# Nanobody substitutions against a DUF4440 domain-containing protein

The target is a DUF4440 domain-containing protein from Pseudomonadota.

Target sequence: MTLQALQAAVADLNLRWDAAFNRGDAAALAALYDEQGAVLPAGGNAALGSAQIEALFAGAIDQGLHNHRIEQHAVIGDSEVATQRGRWSAQANGEGGLQTFSGHLTMVYRRQPDRSWRLITHIWN

Starting nanobody, numbered sequentially along the chain: DVQLVESGGGLVQPGGSLRLSCAASGFTFSDYSMGWFRQAPGKEREFIGAISSLILLKFYAVSVKGRFTISRDNSKNTLYLQMNSLRPEDTAVYYCAALKGRGLSNRNADYWGQGTLVTVSS

Structure prediction before any mutation:
Amino acid sequence: MTLQALQAAVADLNLRWDAAFNRGDAAALAALYDEQGAVLPAGGNAALGSAQIEALFAGAIDQGLHNHRIEQHAVIGDSEVATQRGRWSAQANGEGGLQTFSGHLTMVYRRQPDRSWRLITHIWN
Amino acid sequence: DVQLVESGGGLVQPGGSLRLSCAASGFTFSDYSMGWFRQAPGKEREFIGAISSLILLKFYAVSVKGRFTISRDNSKNTLYLQMNSLRPEDTAVYYCAALKGRGLSNRNADYWGQGTLVTVSS
């Protein structure tokens, strides 16, 4: 697998991630992760497995987080395991108006038997 | 019986620091976003900052961003506000609140504390 092909696969996953979050579809978000995947939020408890991951992002959506965007900066890996380094941003309305949140993220992917990719680890700050 | 009890207020000189605490009981603390609000004499209650329940995002009013830091310890059911570089206009009664639902406004507060007075004066 070429680096360009790997970069394109990760970019597609980022677009699908953002689209699912931004339409409020926590189930579709959780489906992007492996059944035993892990999400490690900044300062919070880990979400382990599909049910906990879905609940975490449903909670974030319910708290009003929207306009999520992943900015891909670097991708490394091979045909079996890949990782990206990037940034995330999102917005929420509070009493003082619209507030933007951003940070760094790392996502790790594993190639599936059907040649698709699934997230196995996702952490941000 | 739900209780939110603020402490740590007092008299401080301009440029000084204070740390407020809010001890919570009678509800599942980790399920709530928590906020700090303040009210100066003759003014409406003003949002200061909040920390969300699940992903611990921190929100601040423009007037305090960079000077105040909100944090929480779910194992101790306690909310904190570290206030640095205090100014006379920070003089107010400070309230903690347990917030539910969308947004982090006083409209979403299920529970309020009784307040702690902070006075910033020479």

All structures and effects on binding described here are computed predictions, not laboratory measurements.

## Round 1: S33N and L56G

Together, S33N in CDR1 and L56G in CDR2 are predicted to improve binding greatly over the starting design. Asn33 hydrogen-bonds to target Gln63, which the shorter serine only grazes. Gly56 gives up the leucine's packing against target Gly43 and Gly44. Elsewhere, binder Asn74 bonds to target Asn45 and binder Leu104 meets Gln63, while packing against target Leu65 and Ala92 is lost. The longer reach of Asn33 may help, but neither substitution is tested alone. Both carry forward.

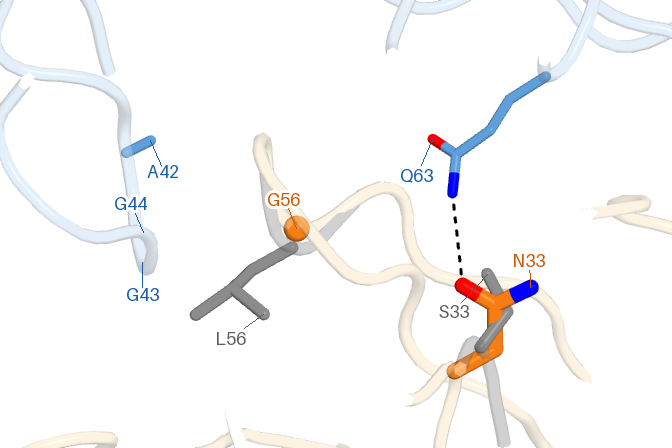
L56G and S33N near target Ala42, Gly43, Gly44 and Gln63, with old side chains gray, new ones orange and target residues blue. Here and below, any dashes link polar atoms that lie close in one sampled model; the text goes by what most predictions agree on, which may be fewer bonds.

## Round 2: L54D and R107Q

L54D in CDR2 and R107Q in CDR3 are predicted to impair binding severely. In the best design so far, Leu54 rests against target Gly59 and Arg107 forms a salt bridge with target Glu95. The variant cannot be placed reliably, perhaps because it puts a charge at a nonpolar contact while removing one from an ion pair.

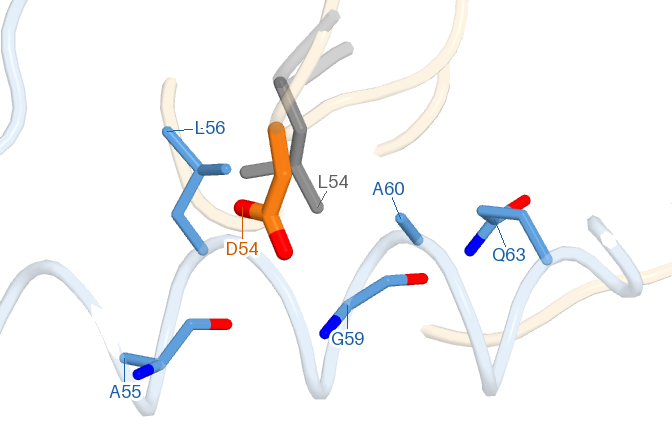
L54D beside target Leu56, Gly59 and Ala60.

## Round 3: S30K and R102N

Pairing S30K in CDR1 with R102N in CDR3 is predicted to impair binding sharply, so the round 1 design stays. Its Ser30 only brushes target Asn45, whereas Arg102 pairs with target Asp62. No dependable complex emerges for the variant. Losing that charge pair is a plausible cause, though the new lysine may contribute.

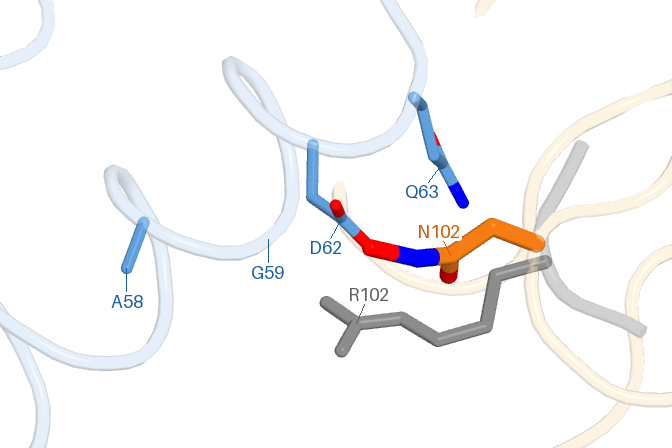
R102N near target Gly59, Asp62 and Gln63.

## Round 4: I55L, G56L and N106R

I55L and G56L in CDR2, with N106R in CDR3, are predicted to improve binding. Leu55 keeps the isoleucine's contacts with target Pro41, Leu56 and Trp124 and adds Ala60. The restored binder Leu56 lies against target Gly43, while position 106 makes no lasting contact before or after.

The nanobody also shifts. Its Leu57 and Phe59 regain target Leu65 and Ala92, and its Arg102 bonds to the backbone of target Asp62. In exchange, binder Ser53 and Leu104 release target Gln63, and binder Asn74 releases target Asn45. Fuller nonpolar packing may outweigh those losses. All three substitutions carry forward.

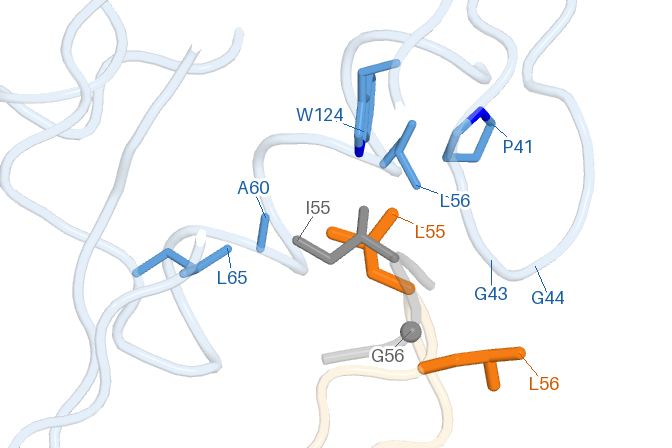
I55L and G56L among target Pro41, Gly43, Leu56, Ala60 and Trp124.

## Round 5: L54D, L56I and R102N

The combination of L54D, L56I and R102N is predicted to impair binding heavily. Beforehand, Leu54 contacts target Leu56 and Gly59, binder Leu56 covers target Gly43, and Arg102 hydrogen-bonds with target Asp62 and Gln63. The variant has no trustworthy placement. L54D and R102N each appear in an earlier unfavorable variant, so little can be inferred about Ile56.

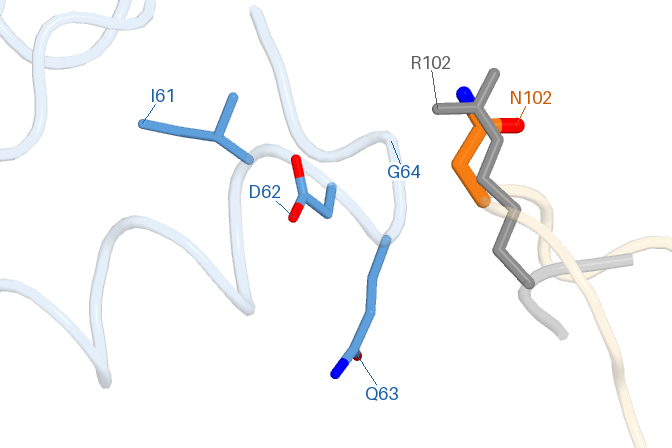
R102N beside target Asp62, Gln63 and Gly64.

## Round 6: L54V, L55T, K58M and S105H

L54V, L55T and K58M in CDR2, plus S105H in CDR3, are predicted to impair binding greatly. The replaced leucines cover the nonpolar patch around target Leu56 and Trp124, while binder Lys58 and Ser105 make only glancing contacts. The new arrangement is uncertain, but a shorter valine and a polar threonine would probably cover that patch less well.

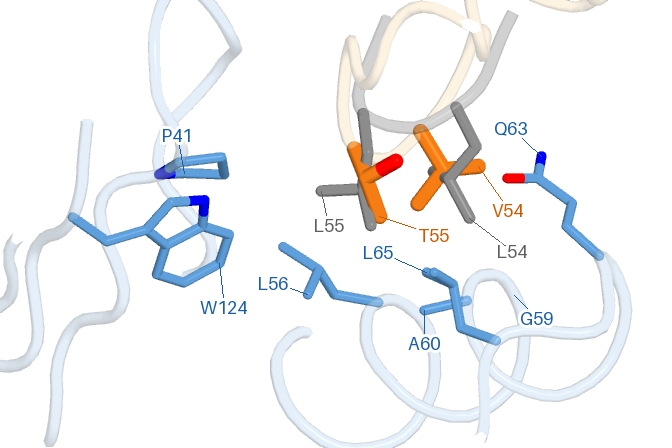
L55T and L54V among target Pro41, Leu56, Gly59, Ala60 and Trp124.

## Round 7: L56F, L57Y, F59Y and L104N

Introducing L56F, L57Y and F59Y in CDR2 with L104N in CDR3 is predicted to impair binding severely, leaving round 4 as the best design so far. There, binder Leu56 meets target Gly43, Leu57 meets target Leu65 and Phe101, and Phe59 lies across target Ala92, Gly94, Gln99 and Phe101. Binder Leu104 is peripheral. The variant finds no convincing fit, possibly because these surfaces cannot accommodate the added rings and hydroxyls.

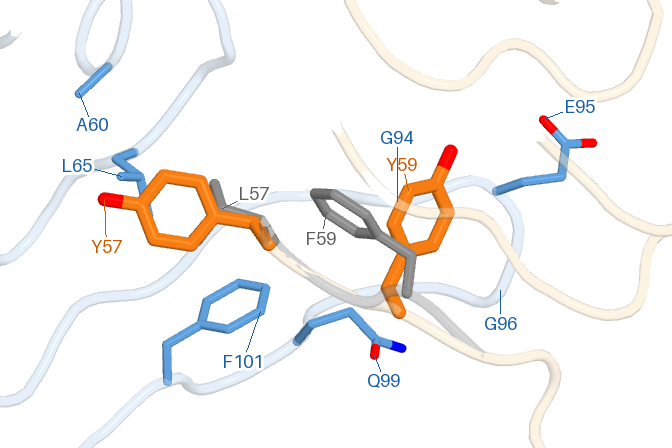
L57Y and F59Y, overlaid on the earlier design's pose, near target Leu65, Gln99 and Phe101.

## Round 8: L55I, G101R, R102K and G103Q

L55I in CDR2 and the CDR3 substitutions G101R, R102K and G103Q are predicted to improve binding. Neither replaced glycine engages the target steadily. Now Arg101 forms a salt bridge with target Asp62, and Gln103 rests on target Gln63 and hydrogen-bonds to the backbone of Gln63 and Asn93. Lys102 engages Asp62 and Gln63 as the arginine does, here through backbone hydrogen bonds and a salt bridge to Asp62.

Ile55 keeps the nonpolar patch apart from target Pro41, and packing against target Gly59 and Gly94 lapses. The gain plausibly comes from CDR3 complementing an acidic side chain and exposed backbone, though no substitution is isolated. All four carry forward.

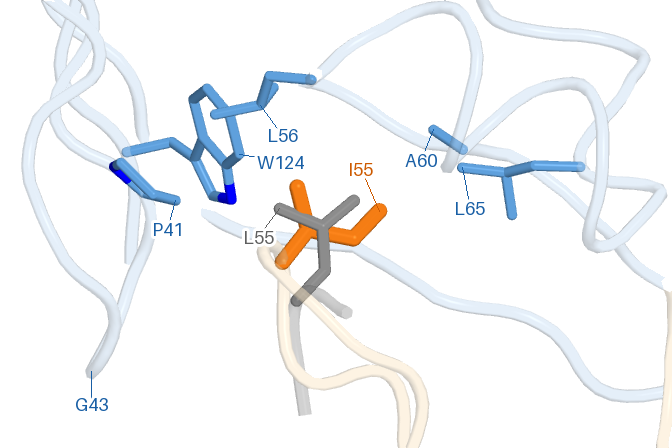
L55I among target Pro41, Leu56, Ala60 and Trp124.

## Round 9: I55L, L57E, R101Y and R106M

As a set, I55L, L57E, R101Y and R106M are predicted to impair binding sharply. In the best design so far, Leu57 sits against target Leu65 and Phe101, while Arg101 and Arg106 pair with target Asp62 and Glu95. The variant yields no reliable complex. Leu55 is tolerated in round 4, so suspicion falls on the glutamate facing a nonpolar surface and the lost positive charges.

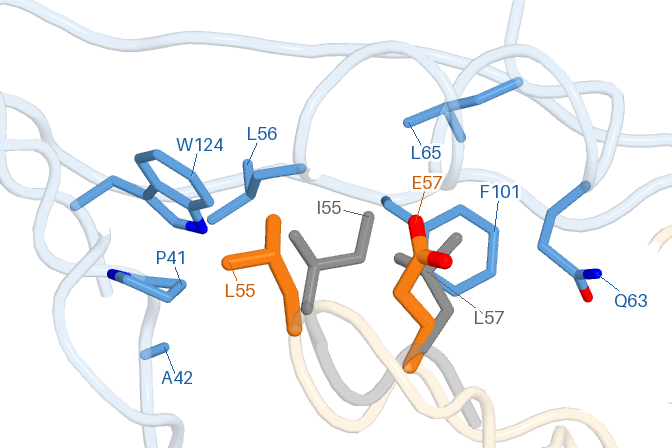
I55L and L57E, overlaid on the earlier design's pose, near target Leu56, Leu65, Phe101 and Trp124.

## Round 10: S52Y, L57M, K58D and S105R

S52Y, L57M and K58D in CDR2, with S105R in CDR3, are predicted to impair binding greatly. Before the change, the small Ser52 and Ser105 fit against target Gln63 and Glu95, and Lys58 skims target Gln99 and Phe101. Crowding at the serine sites or disturbed packing at binder position 57 could be responsible, but the modelled complex is too uncertain to tell.

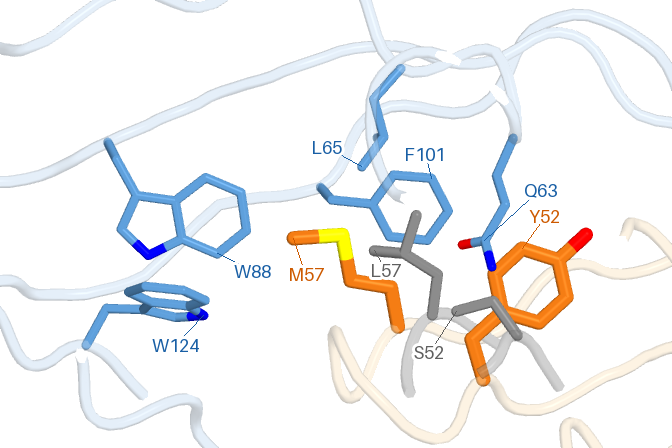
L57M and S52Y near target Gln63, Leu65 and Phe101.

## Round 11: K58P and Q103L

Combining K58P with Q103L is predicted to impair binding severely, and the variant has no well-defined position on the target. Leucine cannot make the side-chain hydrogen bonds that link Gln103 to target Gln63 and Asn93. Binder Lys58 has little contact to lose, but proline could distort the backbone between Leu57 and Phe59.

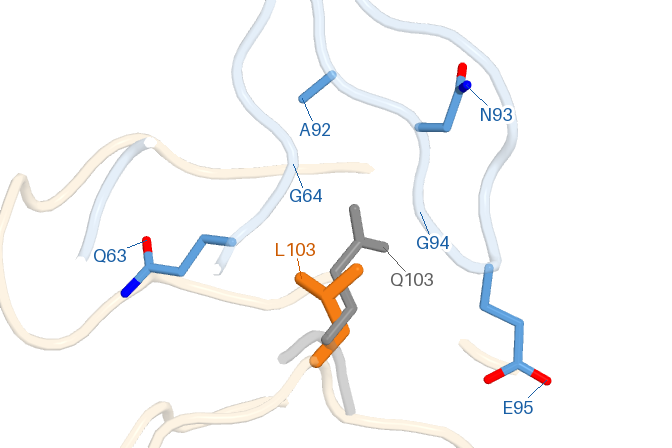
Q103L beside target Gln63, Gly64 and Asn93.

## Round 12: L99T, R101G and Q103L

Within CDR3, L99T, R101G and Q103L are predicted to impair binding. Binder position 99 has no steady contact in either form. Gly101 loses the salt bridge to target Asp62, and Leu103 still touches target Gln63 but lacks the glutamine's hydrogen bonds. Binder Lys102 also loses its backbone bonds. New bonds from binder Asn33 and Ser53 to Gln63 apparently do not compensate.

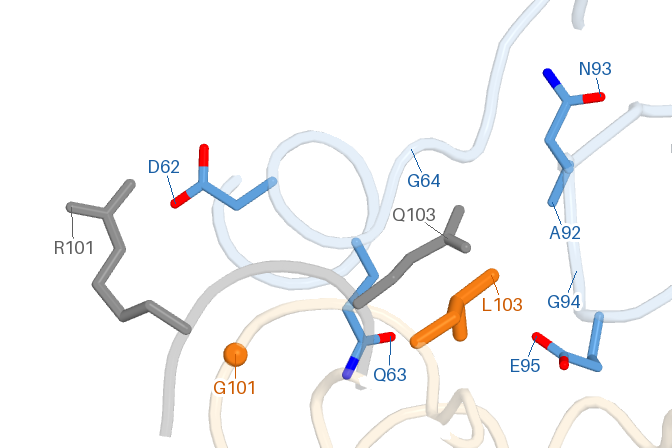
Q103L and R101G near target Asp62, Gln63 and Asn93.

## Round 13: F59Y and K102L

F59Y and K102L are predicted to impair binding heavily, with no credible complex to inspect. Tyrosine adds a hydroxyl where Phe59 meets target Ala92, Gln99 and Phe101, and leucine removes the charge that Lys102 offers target Asp62. Either could be costly. The round 8 design remains the best design so far.

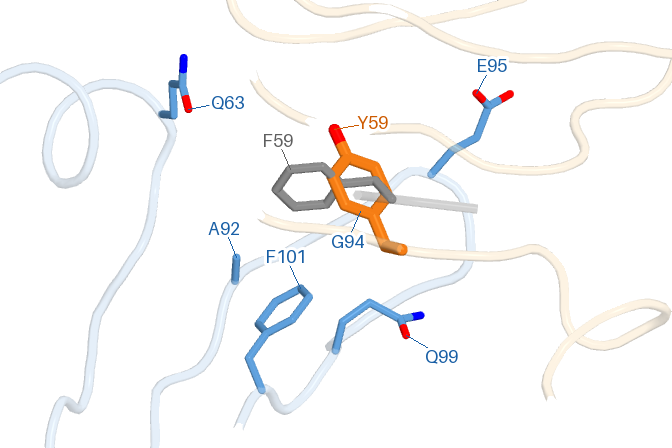
F59Y beside target Ala92, Gln99 and Phe101.

## Round 14: R101Y and K102Y

The neighboring substitutions R101Y and K102Y are predicted to impair binding greatly. Both original side chains form salt bridges with target Asp62, which neutral tyrosines cannot replace. The variant's placement is unresolved, and added bulk may matter alongside the missing charge.

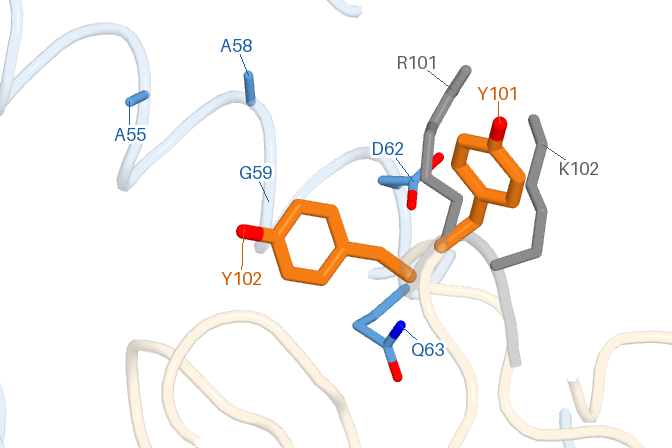
K102Y and R101Y, overlaid on the earlier design's pose, near target Gly59, Asp62 and Gln63.

## Round 15: I55F, K102R and Q103L

Taken together, I55F, K102R and Q103L are predicted to impair binding sharply. Phe55 keeps the isoleucine's contacts and also reaches target Pro41 and Leu65, but CDR3 loosens. Arg102 only grazes target Asp62, Leu103 only skims target Gln63 and Asn93, and binder Arg101 loses its salt bridge. Broader nonpolar contact does not seem to offset the lost polar bonds.

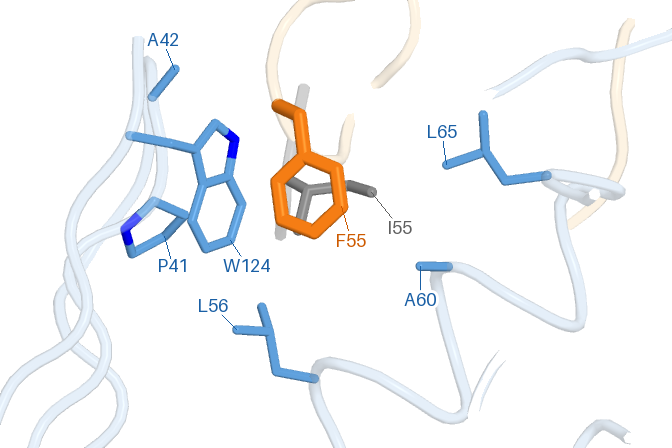
I55F among target Pro41, Leu56, Ala60, Leu65 and Trp124.

## Round 16: S52R and L54N

In CDR2, S52R and L54N are predicted to impair binding severely. Arg52 keeps the serine's contact with target Gln63 and bonds to its backbone. Asn54, replacing a lightly engaged leucine, bonds to the backbone of target Leu56 and meets Gly59. These local gains do not explain the result. The cost may lie in CDR3, where Lys102 loses its backbone bonds and Gln103 its bond to target Gln63.

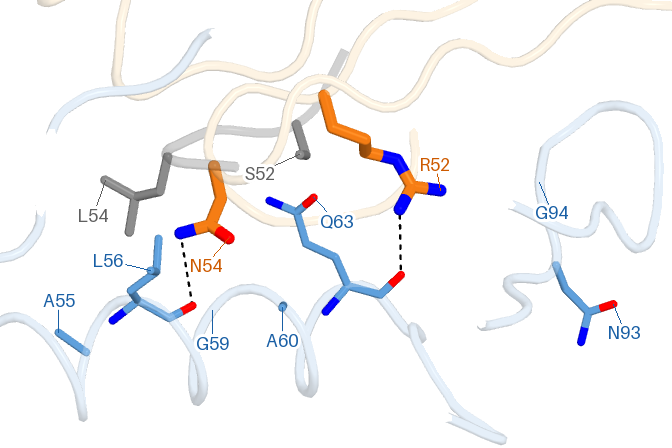
L54N and S52R near target Leu56, Gly59 and Gln63.

## Round 17: K102R, Q103L and S105T

Making K102R, Q103L and S105T together is predicted to impair binding greatly. Thr105 preserves the contact with target Glu95, but Arg102 disengages, Leu103 retains only packing against target Gln63, and Arg101 separates from target Asp62. Arginine serves at position 102 in earlier designs, so its fit probably depends on its neighbors in the loop.

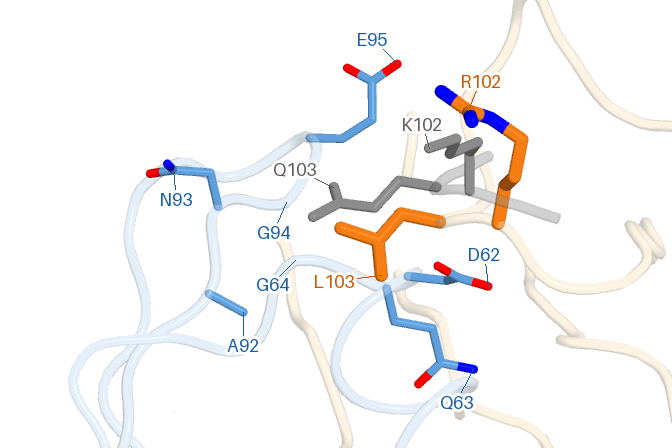
Q103L and K102R beside target Asp62, Gln63 and Asn93.

## Round 18: S52T, R101Y and S105N

S52T, R101Y and S105N are predicted to impair binding. Thr52 and Asn105 maintain the serines' contacts with target Gln63 and Glu95, whereas Tyr101 merely brushes target Asp62. Loss of the arginine's salt bridge is the likeliest explanation. None of these substitutions is kept.

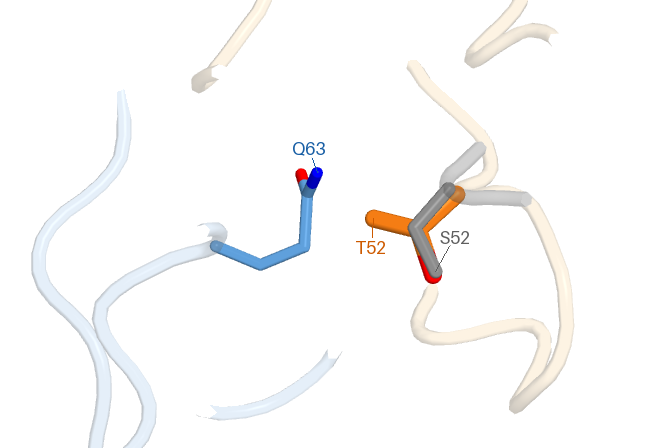
S52T beside target Gln63.

## What the predictions favor

The best design overall comes from round 8 and is predicted to bind far better than the start. It differs by S33N, G101R, R102K, G103Q and N106R.

Its sequence: DVQLVESGGGLVQPGGSLRLSCAASGFTFSDYNMGWFRQAPGKEREFIGAISSLILLKFYAVSVKGRFTISRDNSKNTLYLQMNSLRPEDTAVYYCAALKRKQLSRRNADYWGQGTLVTVSS

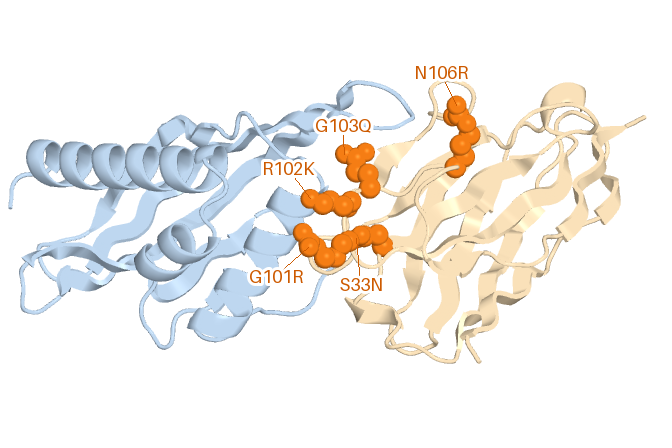
The whole final complex, with the target pale blue, the binder pale orange and side chains that differ from the start as orange spheres.

The predictions favor a nonpolar CDR2 face. Binder position 55 suits isoleucine or leucine against target Leu56, Ala60 and Trp124. Binder Leu57 covers target Leu65 and Phe101, and binder Phe59 covers target Ala92, Gln99 and Phe101. Leucine is favored at binder position 54, while position 56 appears in improved designs as either leucine or glycine.

In CDR3, they favor positive charge and hydrogen bonding: Arg101 and Lys102 facing target Asp62, Arg106 facing target Glu95, and Gln103 reaching the target backbone at Gln63 and Asn93. Binder Ser52 adds packing against Gln63, as do Ser105 and framework Phe47 against Glu95.

Because every round combines substitutions, these single-position preferences are inferences. The predictions disfavor variants that add charge, polarity or aromatic bulk to the nonpolar CDR2 positions, crowd position 52, remove the positive charge at 101 or 102, or put leucine at 103. They favor keeping the CDR3 bonds to target Asp62 and Gln63 over trading them for new contacts elsewhere.